# Substitutions in a nanobody designed against a Paenibacillus endospore appendage protein

The target is an endospore appendages core domain-containing protein from Paenibacillus.

Target sequence: MLASGRIFQRCGEAARIYYEAPDAPASAIVRIDNDTRCTMVVRIEQQRGRELGGTVEQGQQVSFAAPSLIRVKIECPGSSGICKGFYRIQLLR

Starting nanobody, numbered sequentially rather than by an antibody scheme: QVQLVESGGGLVQAGGSLRLSCAASGSITGIYSMGWYRQAPGKQRELVAAIFSNGSTYYADSVKGRFTLSRDNAKNTVYLQMNSLKPEDTAVYYCNVWRRTDYWGQGTQVTVSS

Predicted complex (target, then binder):
Amino acid sequence: MLASGRIFQRCGEAARIYYEAPDAPASAIVRIDNDTRCTMVVRIEQQRGRELGGTVEQGQQVSFAAPSLIRVKIECPGSSGICKGFYRIQLLR
Amino acid sequence: QVQLVESGGGLVQAGGSLRLSCAASGSITGIYSMGWYRQAPGKQRELVAAIFSNGSTYYADSVKGRFTLSRDNAKNTVYLQMNSLKPEDTAVYYCNVWRRTDYWGQGTQVTVSS
């Protein structure tokens, strides 16, 4: 199963949730594509194990393997501008 | 539950240095991601620096080259070394550990006089 969508928020706003597991946590690959100047700070919350995360710089695509995914949040630090891109969540069995 | 204790704030002259600490305790184990935020009066809280569980870091443009994060995993403590401080750095600094529920400290005041 695949969940995907656009990332769209203002740089400097608080972190925004782009995915939240409806039931139990799921094993997933999260892919983030940054089409903007603002750095994306990605935080991947898991039920079990460590919180994952990292930065996605302008023009980069980054993947995170999350065995126990419950939530994907993105914050785009900065003083101005639009933070945009795409997210893709490939749920695994 | 996770408890966070910030320390190391204070009054310092411009050009000076301070080292903030964020000590985590409670039901937090292993390596975690966290961010330092600051809020000046009348302004929104902003992310200043972050360190991720894999050791990578983020710094806001306004602090790059002046602020440095480090982590002592044995003590569950993250440090923010602040050098070449400016009056514009005056704010309450908060640490935030990213888990299922965001955990915030009480904040530590940093005042930089000119």
């Amino acid at each position: 199963m695949l969940a995907s969508g656009r990332i769209f928020q203002r740089c400097g706003e608080a972190a925004r949730i782009y995915y939240e597991a409806p039931d139990a946590p799921a094993s997933a690959i999260v892919r983030i594509d940054n089409d903007t100047r603002c750095t994306m700070v990605v935080r991947i919350e898991q039920q079990r194990g460590r919180e994952l995360g990292g930065t996605v710089e302008q023009g980069q695509q980054v993947s995170f393997a999350a065995p126990s995914l419950i939530r994907v949040k993105i914050e785009c630090p900065g003083s101005s501008g639009i933070c945009k891109g795409f997210y893709r969540i490939q749920l695994l069995r | 539950q996770v408890q966070l204790v910030e320390s190391g704030g204070g009054l310092v002259q411009a050009g000076g240095s301070l080292r903030l600490s964020c000590a985590a305790s409670g039901s937090i184990t292993g390596i975690y991601s966290m961010g330092w935020y600051r809020q000046a009066p009348g302004k929104q809280r902003e992310l200043v620096a972050a360190i991720f569980s894999n050791g990578s870091t983020y710094y806001a443009d306004s602090v790059k080259g002046r602020f440095t994060l480090s982590r002592d995993n044995a003590k569950n403590t993250v440090y923010l070394q602040m050098n070449s401080l400016k009056p514009e750095d005056t704010a309450v600094y908060y640490c935030n550990v990213w888990r299922r529920t965001d955990y915030w400290g009480q904040g530590t005041q940093v005042t930089v006089s000119s």

All structures and outcomes described here are computed predictions, and none has been checked by experiment.

Round 1. The starting design is the reference. F52L replaces Phe52 in the binder's CDR2, whose ring lies against Val41, Gly53, Gly54 and Thr55 of the target. If this substitution is made, the binder is predicted to bind far worse. The variant has no reliable docked position and is dropped. Glycines leave the target's backbone exposed, and a flat ring probably covers such a surface better than a branched leucine.

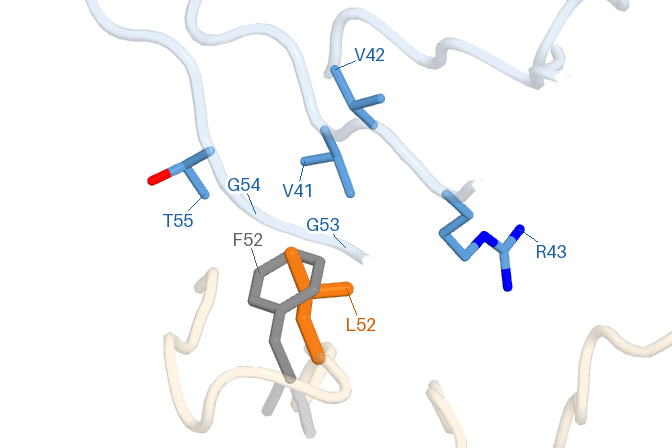
F52L beside target Val41, Gly53, Gly54 and Thr55, with the old side chain in gray, the new one in orange and target residues in blue. Dashes in these pictures mark polar contacts in a single prediction; the text counts only contacts that most of the models share.

Round 2. M34E puts an acidic residue in place of CDR1 Met34, which has no consistent contact with the target. The prediction is that binding goes down, and Met34 stays. The complex can no longer be modelled with confidence, which no lost contact explains. This position usually points into a nanobody's core, so a buried charge may disturb the support for the binding loops.

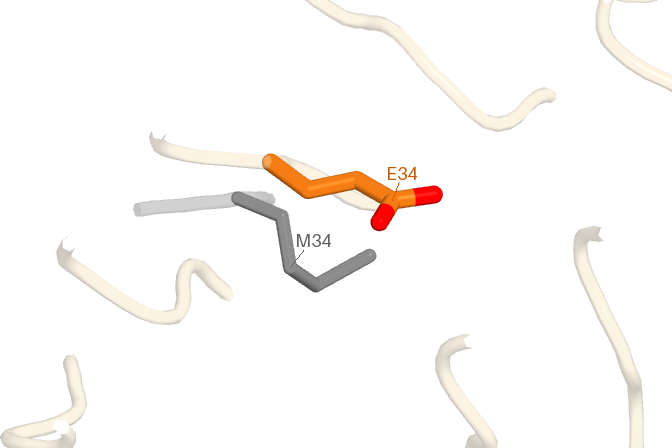
M34E, with no target residue near enough to be drawn.

Round 3. S53T adds a methyl group to the binder's Ser53, a CDR2 residue that hydrogen-bonds to the backbone of target Glu51. The substitution is predicted to make little difference to affinity, and the reference is unchanged. Thr53 rests against target Arg50 instead of making the hydrogen bond. The two contacts appear to be of similar value.

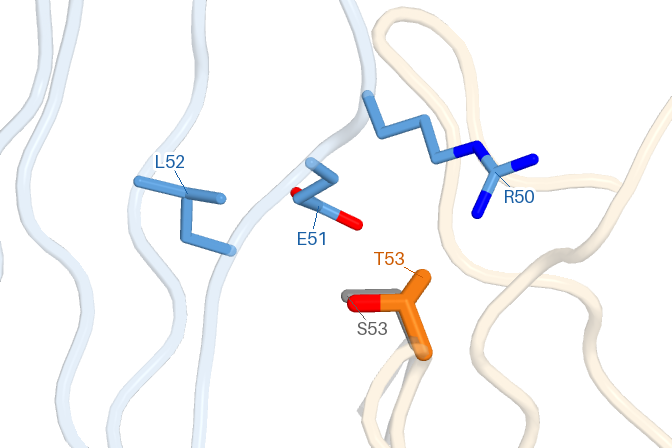
S53T near target Arg50, Glu51 and Leu52.

Round 4. F52G removes the binder side chain that covers target Val41, Gly53, Gly54 and Thr55. With glycine in place, the binder is expected to bind much more weakly, and Phe52 is retained. As with leucine, no dependable pose emerges. Since neither a smaller hydrophobic side chain nor an empty space serves, the breadth of the ring is probably what matters.

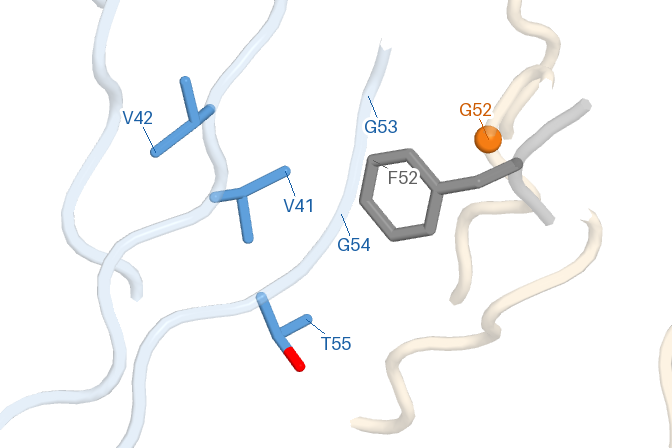
F52G facing target Val41, Val42, Gly53, Gly54 and Thr55.

Round 5. W98R exchanges CDR3 Trp98, which packs against target Arg43, for arginine. With this substitution installed, the design is predicted to be an inferior binder and is set aside. Its placement on the target is uncertain. An indole ring can stack against an arginine, whereas Arg98 gives up that surface and probably brings two positive charges together.

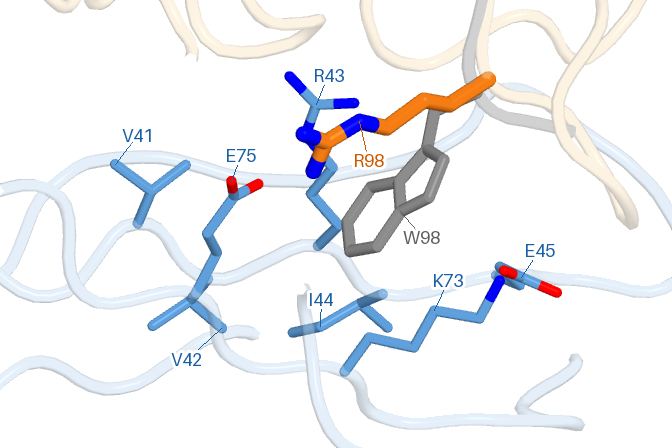
W98R near target Arg43, Glu45, Lys73 and Glu75, with the variant laid onto the earlier design's pose.

Round 6. W98Q places a neutral amide at the same position, where the binder's tryptophan meets target Arg43. If glutamine is used, predicted binding is again worse than the reference, so Trp98 remains. This variant also lacks a trustworthy pose. Glutamine carries no charge, which suggests that losing the large ring is harmful even without repulsion.

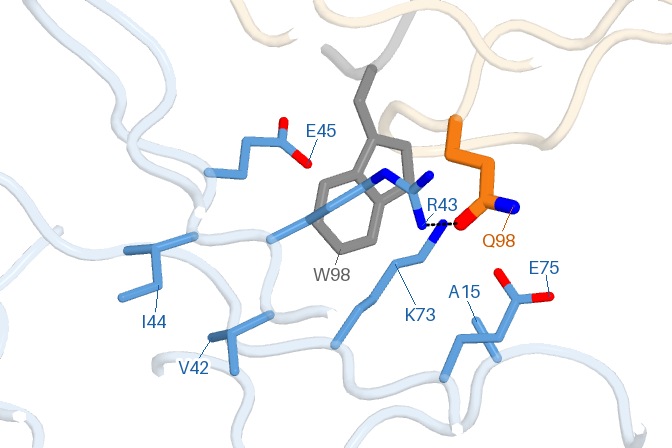
W98Q near target Arg43, Glu45, Lys73 and Glu75.

Round 7. D102N neutralizes CDR3 Asp102, which forms a salt bridge with target Lys73 but also lies near the like-charged target Glu45. Computed binding is down, and the substitution is not kept. No confident arrangement of the complex is found. Asparagine preserves the shape of aspartate, so the attraction to Lys73 seems to be worth more than relief from Glu45.

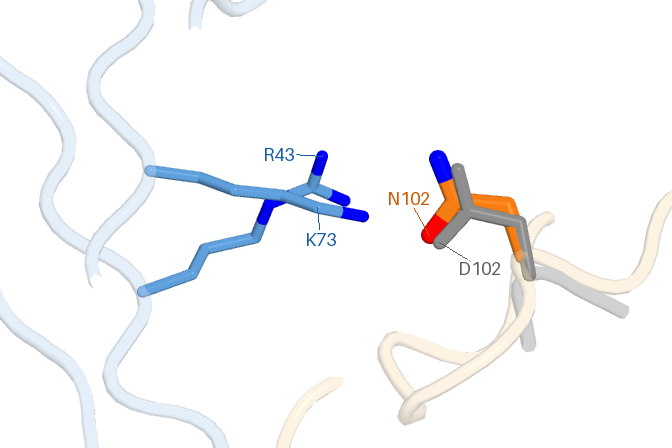
D102N near target Arg43 and Lys73.

Round 8. I31T changes CDR1 Ile31, which only grazes target Arg50, to threonine. The prediction is a large gain in affinity, and this variant becomes the reference. Thr31 forms a backbone-to-backbone hydrogen bond with target Glu51. The binder's Ser33 gains hydrogen bonds to the same glutamate, one involving backbone, while its Ser53 now packs against Arg50 and its Asp102 is no longer close to target Glu45. Because the new bond at position 31 uses main-chain atoms, the side chain probably acts indirectly, with a small polar group letting CDR1 settle against this charged target loop.

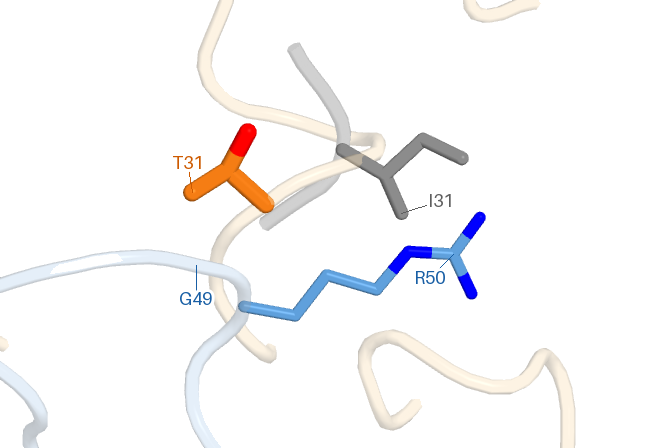
I31T near target Gly49 and Arg50, with the old binder laid onto the new pose.

Round 9. S33T, made on the Thr31 reference, adds a methyl group to the CDR1 serine that now hydrogen-bonds to target Glu51. With threonine in place, the binder is expected to bind better, and the design carrying both I31T and S33T becomes the reference. Thr33 keeps the bonds to Glu51, and it adds packing and a backbone hydrogen bond with target Arg43. The likely advantage is that the hydroxyl survives while the methyl supplies extra surface, so one residue links the target's loop to an adjacent strand.

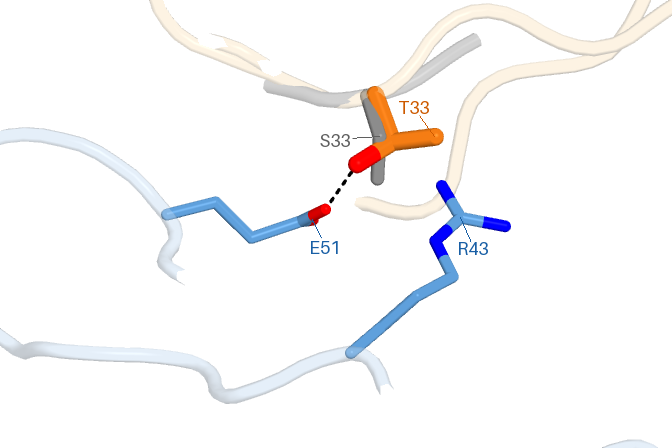
S33T with target Arg43 and Glu51.

Round 10. G30L introduces a bulky side chain at CDR1 Gly30, which makes only marginal contact with target Arg50. The resulting design is predicted to be a far poorer binder, and Gly30 stays. Leu30 finds no stable partner on the target, while the binder's Trp98 loses target Ile17 and picks up Glu51. These shifts do not fully account for so large a loss. Glycine may permit a backbone shape that CDR1 needs to present its two threonines.

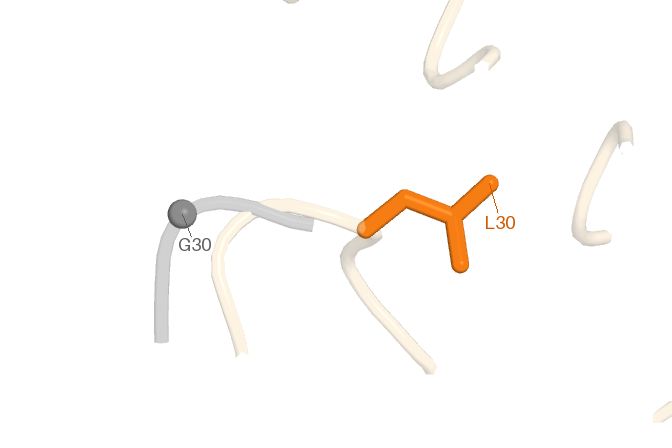
G30L, with the old binder laid onto the new pose and no target residue within drawing range.

Round 11. Y58I replaces CDR2 Tyr58, which spans target Thr39, Val41, Thr55 and Pro77. If isoleucine is substituted, modelled binding is far worse, and the reference stands. The variant cannot be placed reliably on the target. Isoleucine is hydrophobic but short and branched, and probably cannot reach across this uncharged patch as the tyrosine ring does.

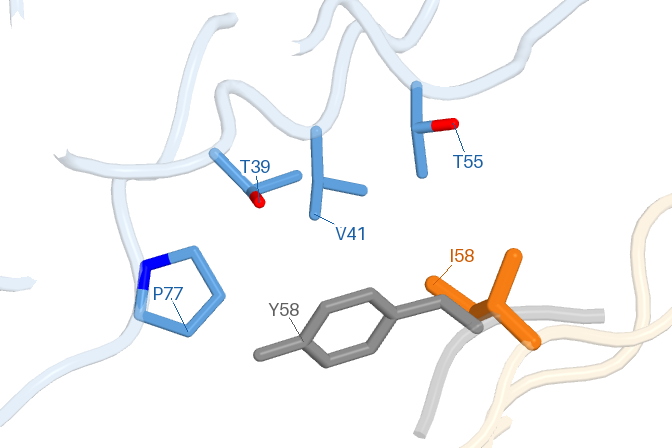
Y58I with target Thr39, Val41, Thr55 and Pro77.

Round 12. W98N shortens the binder's Trp98, which in the current reference packs against target Ile17, Arg43, Glu45, Arg71 and Lys73. Predicted binding falls steeply, and the substitution is discarded. Asn98 touches only Lys73, although the binder's Arg100 gains a backbone hydrogen bond with Glu45. These charged target side chains have nonpolar stems that a broad ring can rest on, and one new hydrogen bond apparently cannot replace that coverage.

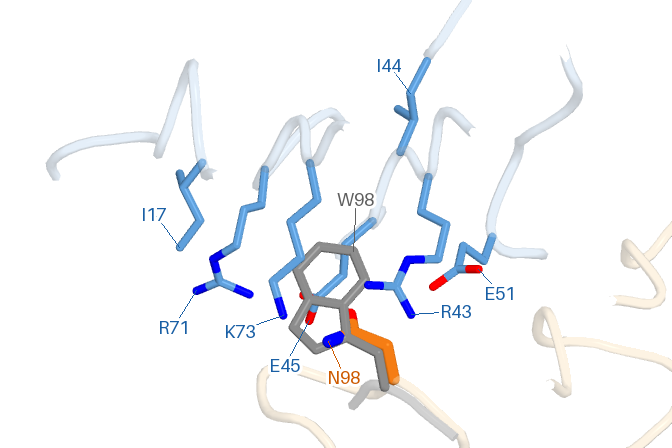
W98N among target Ile17, Arg43, Glu45, Arg71 and Lys73.

Round 13. T31A trims the binder's Thr31, whose backbone bonds to that of target Glu51, to alanine. The computed result is a large loss of affinity, so Thr31 is kept. Ala31 has no persistent target contact, and the binder's Thr33 loses both its bonds to Glu51 and its packing against target Arg43. A new salt bridge from binder Asp102 to Arg43 does not compensate. Small size alone is evidently insufficient at position 31, and the threonine hydroxyl may help hold CDR1 in place.

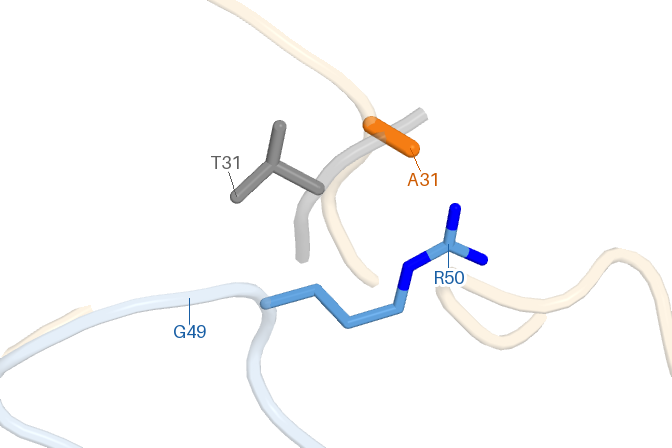
T31A near target Gly49 and Arg50.

Round 14. W98D places a carboxylate where the binder's tryptophan covers target Ile17, Arg43, Glu45, Arg71 and Lys73. With aspartate in place, the binder is expected to bind far worse, and the reference is unchanged. Asp98 forms salt bridges with Arg71 and Lys73 and packs against the latter, but it also sits near the like-charged Glu45. The binder's Arg100 trades its unfavorable charge contact with Arg71 for a backbone hydrogen bond. Taken with the arginine, glutamine and asparagine variants, this suggests that the site rewards broad packing more than charge pairing.

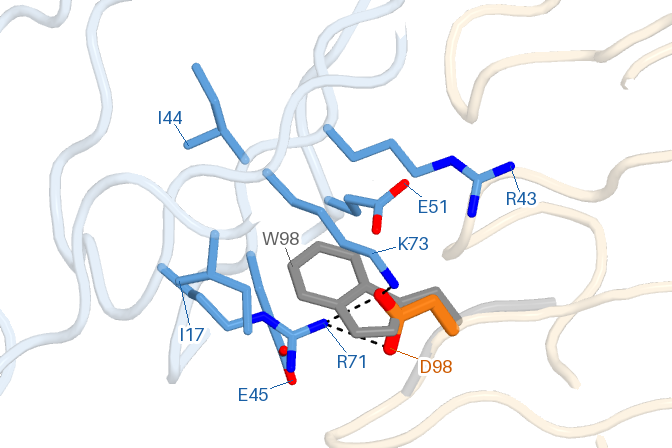
W98D among target Ile17, Arg43, Glu45, Arg71 and Lys73.

Round 15. Y58N puts a small amide in place of the binder's tyrosine over target Thr39, Val41, Thr55 and Pro77. This design is predicted to be a much weaker binder and is not carried forward. Asn58 retains only Thr55, and the binder's framework Leu47 loses its contact with Val41, although its Ser53 gains a backbone hydrogen bond with target Arg50. Both polar and aliphatic replacements fare badly, which points to the size and flatness of the ring as the useful features.

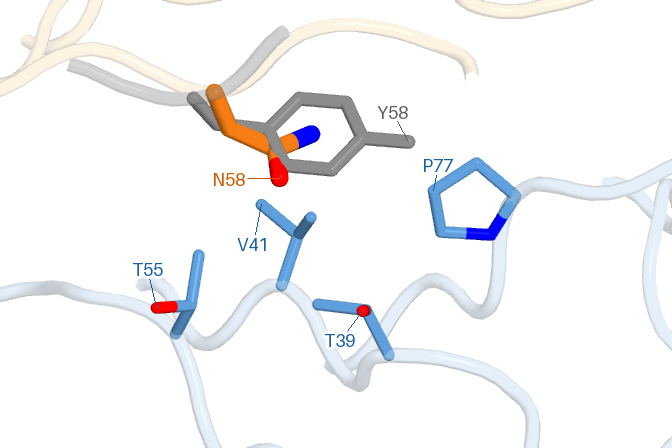
Y58N with target Thr39, Val41, Thr55 and Pro77.

Round 16. T31I restores the starting isoleucine in place of the binder threonine that bonds to the backbone of target Glu51, leaving Thr33 present. If this reversal is made, the binder is predicted to bind far worse, and Thr31 is retained. Ile31 merely brushes target Arg50. The binder's Thr33 loses a hydrogen bond to Glu51 and its packing against target Arg43, and its Trp98 loses target Ile17. Isoleucine shares threonine's branching and alanine is smaller, yet neither serves, so the hydroxyl is the likeliest distinction. The full set of Thr33 contacts appears to depend on Thr31.

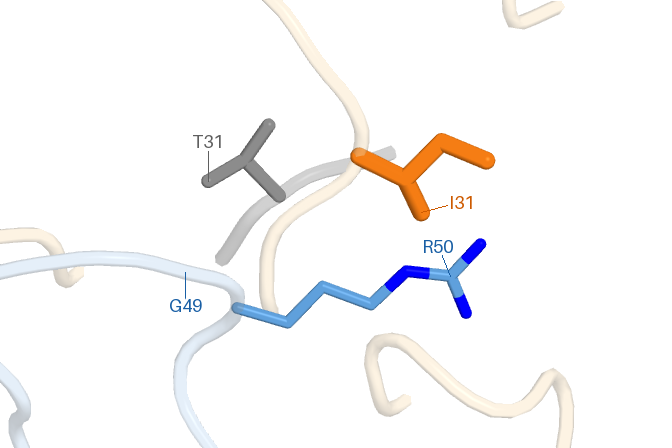
T31I near target Gly49 and Arg50.

The best design overall is the one from round 9, carrying I31T and S33T. It is predicted to bind far better than the starting nanobody, and its interface is modelled with confidence.

Final sequence: QVQLVESGGGLVQAGGSLRLSCAASGSITGTYTMGWYRQAPGKQRELVAAIFSNGSTYYADSVKGRFTLSRDNAKNTVYLQMNSLKPEDTAVYYCNVWRRTDYWGQGTQVTVSS

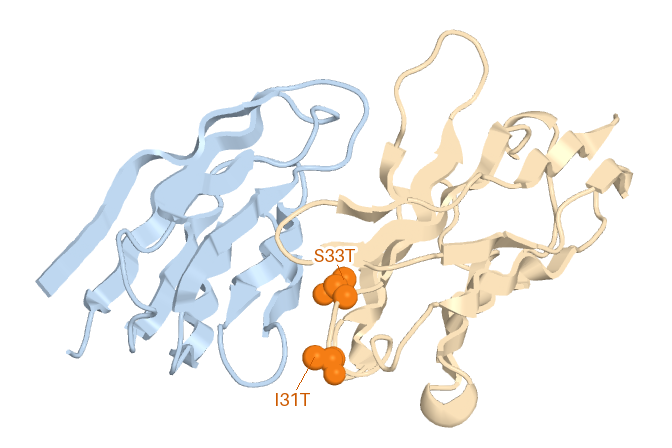
The whole final complex, with the target in pale blue, the binder in pale orange and the side chains changed by I31T and S33T as orange spheres.

For this target, the predictions favor large aromatic side chains over the strands. The binder's Phe52 covers target Val41 and Gly53 to Thr55, its Tyr58 spans Thr39, Val41, Thr55 and Pro77, and its Trp98 lies across Ile17, Arg43, Glu45, Arg71 and Lys73. An acidic residue is favored at binder position 102, opposite target Lys73. The binder's Tyr37 and Leu47 add contacts around target Glu75, and its Asn96 hydrogen-bonds to Arg43, but these three positions are not varied.

At the target loop containing Arg50 and Glu51, the predictions favor small hydroxyl-bearing residues: threonine at binder positions 31 and 33, and either serine or threonine at 53, a choice compared only in the starting design. They disfavor giving up any of the three aromatic rings, even in exchange for salt bridges at position 98. They also weigh against neutralizing Asp102, placing isoleucine or alanine at 31, adding bulk at Gly30 and introducing an acidic residue at Met34.